# Mutating a nanobody against an RskA C-terminal domain protein

The target is the anti-sigma K factor RskA C-terminal domain-containing protein from Cereibacter changlensis.

Target sequence: MAVEPRPAAPALTATLSATAEPLTFAASYDAATEELTVTHTAGPNPGADSSYELWVIVGAGAPASLGLIDAQTVTRNLPALTPGATLAVSREPLGGSPDGAPTEVLVSGVVTSS

Starting nanobody, numbered sequentially along the chain: QVQLVESGGGLVQAGGSLRLSCAASGRTDSIKLMGWFRQAPGKEREIVGAIRWSDGSTYYADSVRGRVTISRDYAQNTVYLQMNSLKPEDTAVYYCAASEFDLGTPRGIWFRVDYWGQGTQVTVSS

Folding the sequences together gives this model.
Amino acid sequence: MAVEPRPAAPALTATLSATAEPLTFAASYDAATEELTVTHTAGPNPGADSSYELWVIVGAGAPASLGLIDAQTVTRNLPALTPGATLAVSREPLGGSPDGAPTEVLVSGVVTSS
Amino acid sequence: QVQLVESGGGLVQAGGSLRLSCAASGRTDSIKLMGWFRQAPGKEREIVGAIRWSDGSTYYADSVRGRVTISRDYAQNTVYLQMNSLKPEDTAVYYCAASEFDLGTPRGIWFRVDYWGQGTQVTVSS
């Protein structure tokens, strides 16, 4: 007898985009593993002297960095992400933001239940 | 260039109401988002709420939800913050902010503020 697959845990998703901006990213979050996966789905890579950096807002406070997007797909551990949080990608100097705040935000999206 | 001028701050008793105004001047047709932030002594600046200029949609922080309303006067390029049921913890400098970047949601203003006002003090006494 084949074992029936367990149902997948609910996923949270976001599409990071902006009006008239060709750049997009897709985000998915697995609550069971607490892993956020972000994929560069359209638009240019950063220039040779630039980096893309991933950010999150979960309340009224300032954005927090989730590190660089230095590959087409990146995965980050992010405890307790819930719907309503906002993700964004900024263009930064090579290596990332020098002061812990985004320099030039290009796209964003709200995390929702899929 | 855009200039933002806040007004309407002051001293008010707990339970009272206050209306802040933020008048935008200069190249105001470039503004896509406007909002209100506050910073209490010894605390980090936080968003109070924001409005998206194109469709009027709003966002309010949980700490003020149900007690504040953001509105706009299209003819005067002015944004208002109506605050009711004021508490001593609402004491802060309140800043008007504007962004030329439309991220599709008013909450997104926190990612990119292009212009700040000078701030107006609100003090709530018990």

All structures and binding effects here are calculated, and confirming them would take experiments.

## 1. F101D

In the binder's CDR3, F101 rests against the target's A18, V105 and L106. With aspartate there, computed binding goes down. The mutant has no reliable placement on the target, probably because a short, charged side chain is a poor partner for three nonpolar ones.

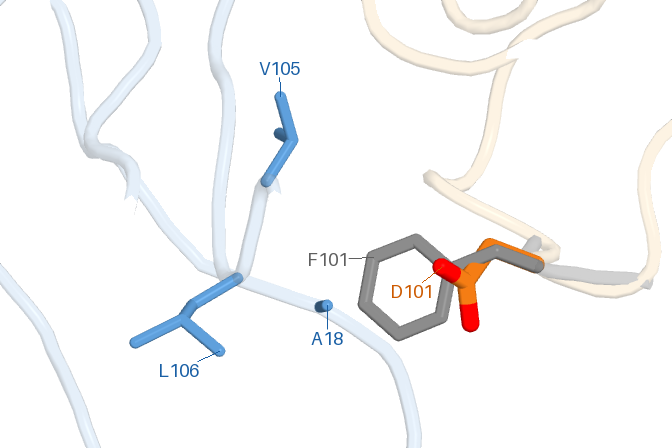
F101D overlaid on the earlier design's pose near target A18, V105 and L106, with the old side chain gray, the new one orange and target residues blue. Each close-up shows one of several predicted models, with close polar atoms joined by dashes; the text follows the consensus of the predictions, so the two can differ.

## 2. W110Q

The binder's W110, also in CDR3, touches target I57, G61, A62 and P63 and hydrogen-bonds to the backbone of A60 and G61. Glutamine sends computed binding down, and the binding mode becomes uncertain. It can still donate hydrogen bonds, so the likelier loss is the broad indole surface that covers this target loop.

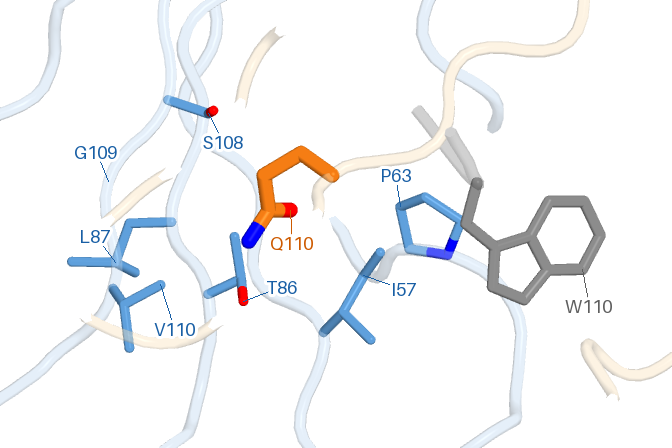
W110Q overlaid on the earlier design's pose, with target I57, P63, T86, L87 and S108 to V110.

## 3. R107H

R107 in CDR3 lies against target I57 and forms hydrogen bonds with the backbone of target G59 and G84. Computed binding goes up with histidine, making this the best design so far.

H107 keeps the I57 contact and the G59 bond, and trades the G84 bond for one to target T86. The binder's Y59 also gains a bond to the target's G59 backbone. A compact polar ring may serve these uncharged partners better than a long, flexible cation.

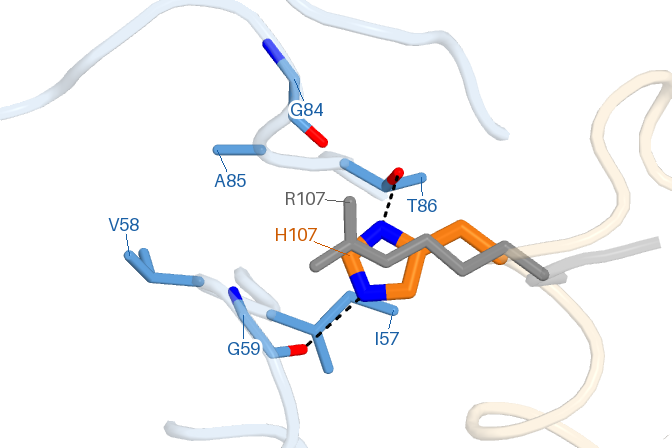
R107H beside target I57 to G59 and G84 to T86.

## 4. F111W

In the R107H design, CDR3's F111 sits among target W55, I57, P63, T86, L87, A88 and V105. Tryptophan drives computed binding sharply down, leaving no dependable model of the complex. This largely nonpolar hollow seems to fit a phenyl ring closely, with little room for a second ring.

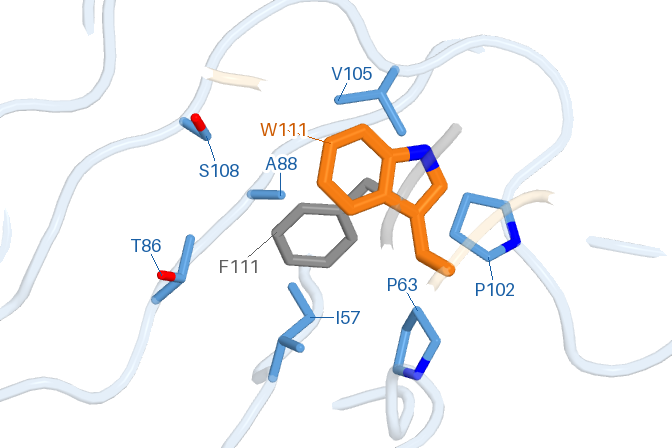
F111W among target I57, P63, T86, A88, P102, V105 and S108.

## 5. L103A

The binder's L103, in CDR3, touches target V105, and its backbone hydrogen-bonds to target S108. On trimming it to alanine, computed binding goes up substantially. The best design so far is now R107H+L103A.

A103 gives up the V105 contact but keeps the backbone bond. The binder's F101 now also reaches target V107 and S108, and its T105 reaches target T86. Leucine may have been holding CDR3 away from this strand, so that removing bulk lets the neighbors settle closer.

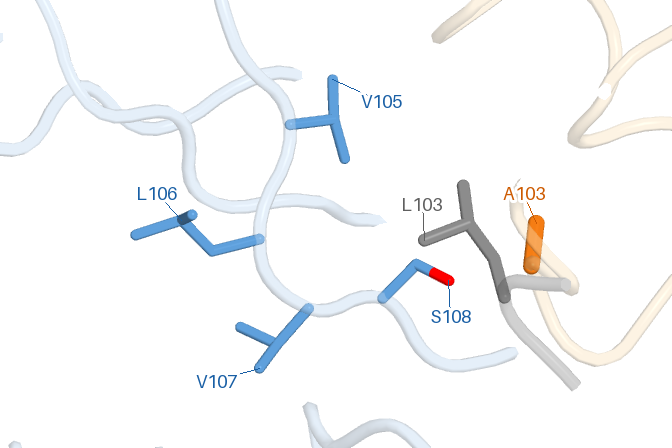
L103A alongside target V105 to S108.

## 6. F111W

The tryptophan mutation is now made in R107H+L103A, where the binder's F111 touches target V56 as well as its earlier partners. Computed binding again goes far down, and the mutant cannot be placed with confidence. Whatever room L103A frees apparently does not help this hollow take a larger ring.

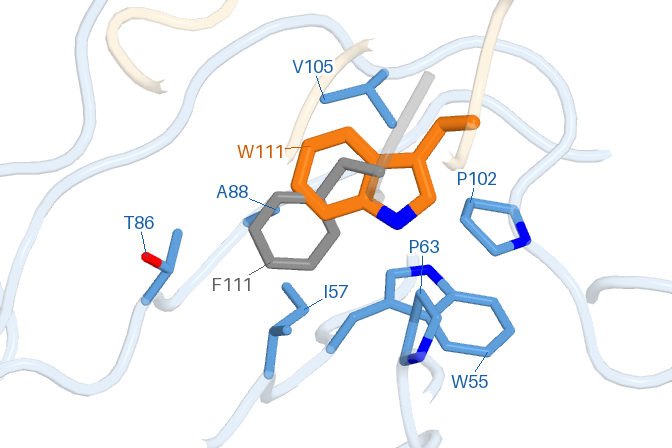
F111W surrounded by target W55, I57, P63, T86, A88, P102 and V105.

## 7. F101L

In the best design so far, the binder's F101 spans target A18 and V105 through S108. Leucine takes computed binding steeply down, with no trustworthy pose. Since leucine is also nonpolar, hydrophobicity alone seems insufficient, and the reach and flat face of the ring probably matter.

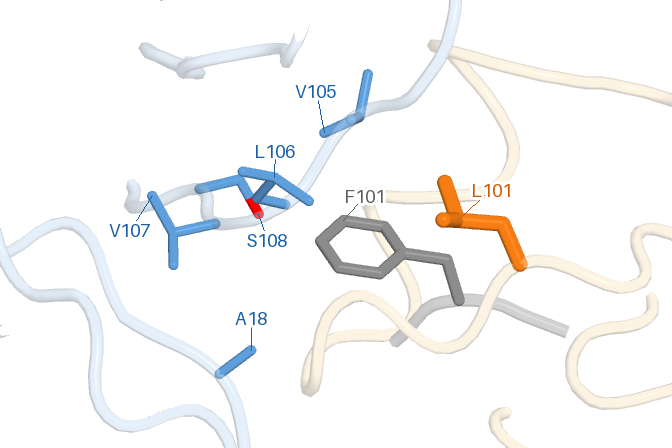
F101L next to target A18 and V105 to S108.

## 8. Y59W

Y59, in the binder's CDR2, only grazes target G59 and A60. With tryptophan, computed binding goes up by a wide margin, and R107H+L103A+Y59W becomes the best design so far.

W59 lies properly against both residues. Glycine and alanine leave the backbone exposed, which plausibly suits a wide, flat ring. Elsewhere, binder H107 gains contact with target A85, and binder R112 with target V105. The improvement comes even though binder W110 loses its contact with target I57 and its bonds to the A60 and G61 backbone.

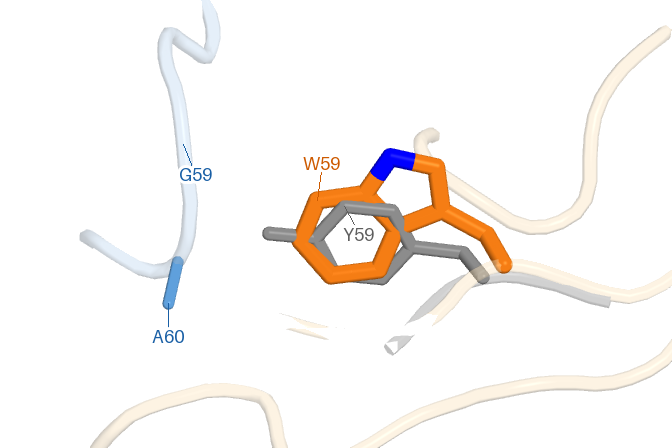
Y59W beside target G59 and A60.

## 9. H107S

The binder's H107 now touches target I57 and A85, and hydrogen-bonds to target T86 and the backbone of G59 and G84. Computed binding goes down heavily with serine, and the mutant's position is unresolved. Serine is probably too short to bridge these two stretches of the target, as both arginine and histidine do.

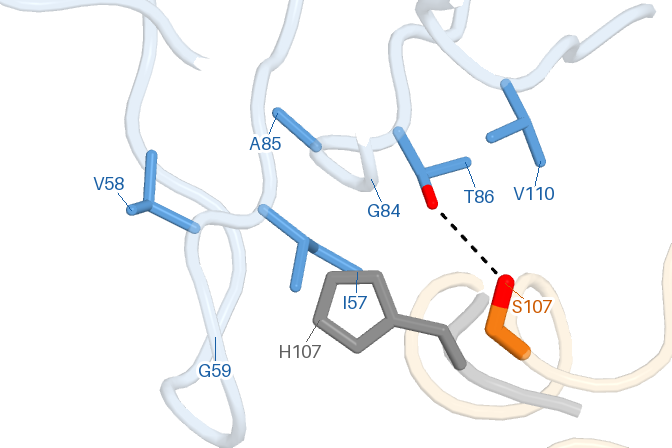
H107S with target I57 to G59, G84 to T86 and V110.

## 10. W59F

The binder's W59 covers target G59 and A60. Changing it to phenylalanine brings computed binding a long way down.

F59 still touches both residues, but the framework's E46 loses its contact with target A60, and I47 loses its backbone bond to it. Binder H107 also loses its bond to target G59. New bonds from binder T105 to target T86 and from binder W110 to the target's A60 backbone do not compensate. The larger indole may hold this loop in a position that suits the surrounding binder residues.

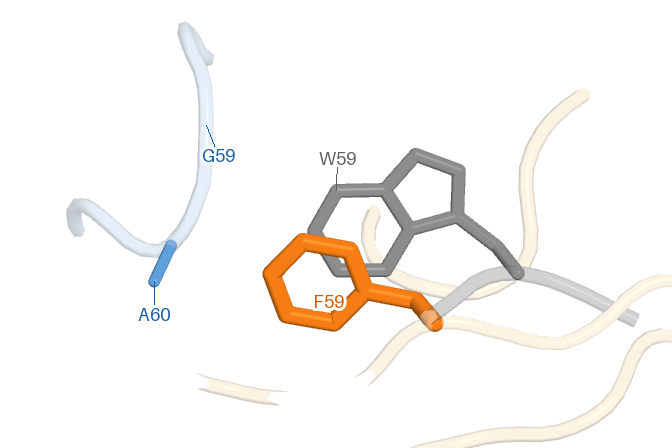
W59F next to target G59 and A60.

## 11. H107Y

Tyrosine replaces the binder's H107, which links target I57 and G59 with G84, A85 and T86. Computed binding goes markedly down, and no convincing pose emerges. Tyrosine is long and rigid, and its single hydroxyl probably cannot reproduce the bonds made by histidine's ring or arginine's flexible side chain.

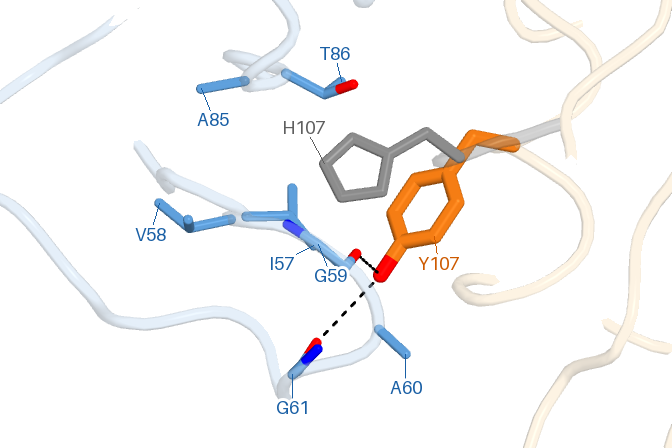
H107Y near target I57 to A62's neighbor G61, A85 and T86.

## 12. F101P

In the best design so far, the binder's F101 runs along target V105 to S108. With proline in its place, computed binding goes far down.

P101 makes no lasting contact with the target. Binder W59 loses target A60 and binder R112 loses target V105, although binder W110 recovers the contacts it had before Y59W. Like aspartate and leucine, proline lacks the aromatic face this strand seems to need, and it may also distort CDR3.

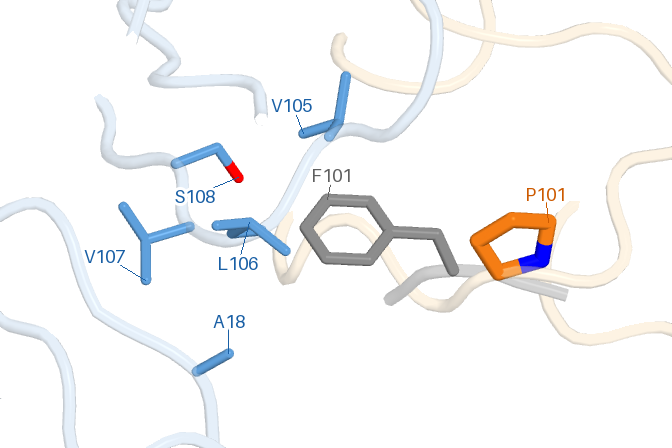
F101P beside target A18 and V105 to S108.

## 13. W59T

Threonine takes the place of the binder's W59, which lies over target G59 and A60. Computed binding goes down sharply, and the arrangement of the complex is uncertain. A small, branched side chain presumably covers too little of the loop, consistent with tryptophan also outperforming tyrosine and phenylalanine.

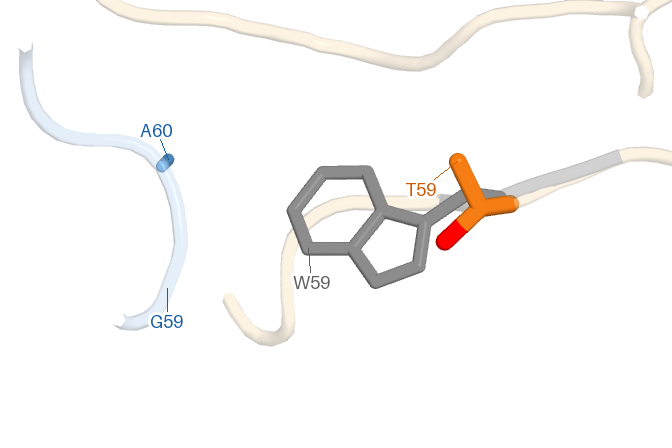
W59T overlaid on the earlier design's pose near target G59 and A60.

## 14. R112Y

R112 in CDR3 leans on target V105. Tyrosine pushes computed binding down considerably.

Y112 keeps that contact, but binder W59 loses target A60 and binder H107 loses target A85, while binder W110 regains its earlier contacts. The local contact does not explain the drop. Losing a positive charge or adding a rigid ring may shift the binder as a whole.

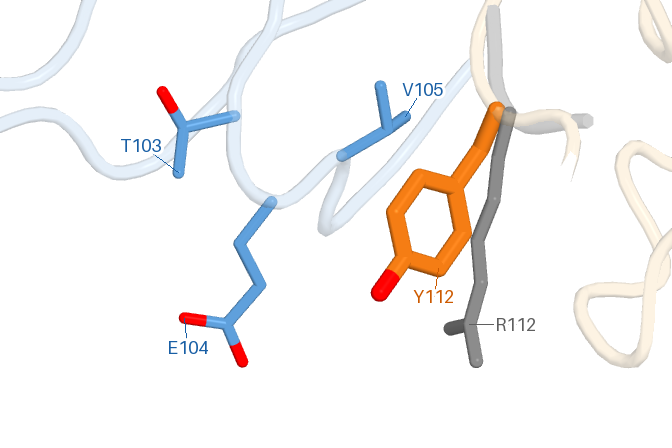
R112Y near target T103, E104 and V105.

## 15. R112K

The binder's R112, whose one target contact is V105, becomes lysine. Computed binding stays about level, and the best design so far keeps its arginine. K112 touches the same valine. Together with the tyrosine result, this suggests that a long, flexible, positive side chain matters more than the particular charged group.

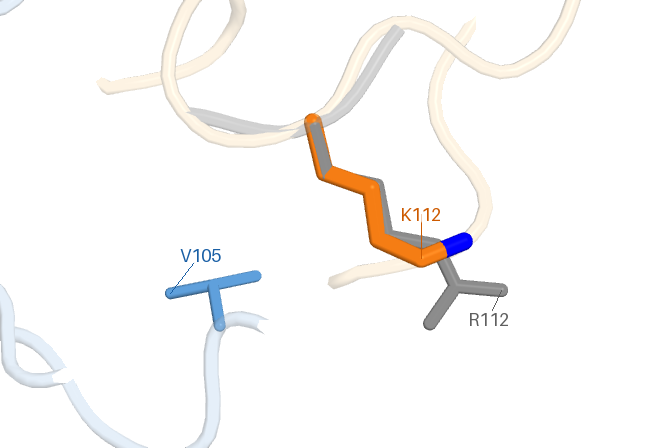
R112K beside target V105.

## 16. G108D

G108 in the binder's CDR3 just brushes target I57 and T86. Adding an aspartate side chain makes computed binding go down steeply.

D108 hydrogen-bonds to target S108, but binder A103 loses its backbone bond to that serine. Binder H107 loses its bond to target G84, and binder W59 loses target A60. New contacts from binder A103 to target A18 and S108, and from binder W110 to target I57, do not offset this. Aspartate may compete for the serine, or the loop may need glycine's small size and flexibility.

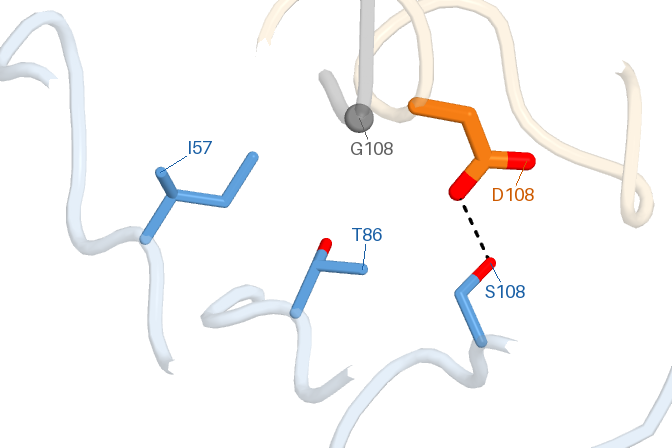
G108D with target I57, T86 and S108.

## The final design

The best design overall is Y59W+L103A+R107H. Its computed binding is far above that of the starting nanobody, and its interface is predicted with confidence.

Final sequence: QVQLVESGGGLVQAGGSLRLSCAASGRTDSIKLMGWFRQAPGKEREIVGAIRWSDGSTWYADSVRGRVTISRDYAQNTVYLQMNSLKPEDTAVYYCAASEFDAGTPHGIWFRVDYWGQGTQVTVSS

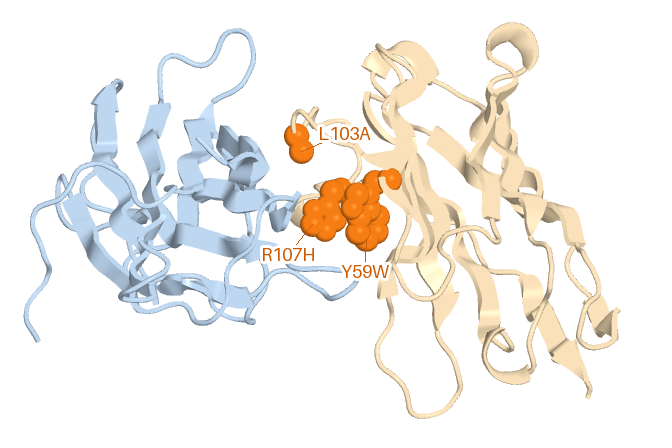
The whole final complex, with the target pale blue, the binder pale orange and the side chains that differ from the start as orange spheres.

## What this target wants from a binder

The predictions favor an interface carried by CDR3, with two phenylalanines on the target's strands. Binder F111 fills the hollow around target W55, I57, P63, A88 and V105, where tryptophan appears too large. Binder F101 covers target V105 to S108, where aspartate, leucine and proline all fare worse. Nearby, a small residue at binder position 103 is preferred, keeping its backbone bond to target S108.

The target's G59 to P63 loop is predicted to favor broad rings, with tryptophan at binder positions 59 and 110. Framework E46 and I47 also meet target A60, though neither is mutated here. At binder position 107, histidine does best of the residues tried, bridging that loop and target G84 to T86. Binder position 112 accepts arginine or lysine, and position 108 favors glycine over aspartate.

The predictions argue against shrinking the aromatic side chains, enlarging binder F111, putting serine or tyrosine at binder position 107 or tyrosine at 112, and adding a hydrogen bond at the expense of those already holding CDR3 in place.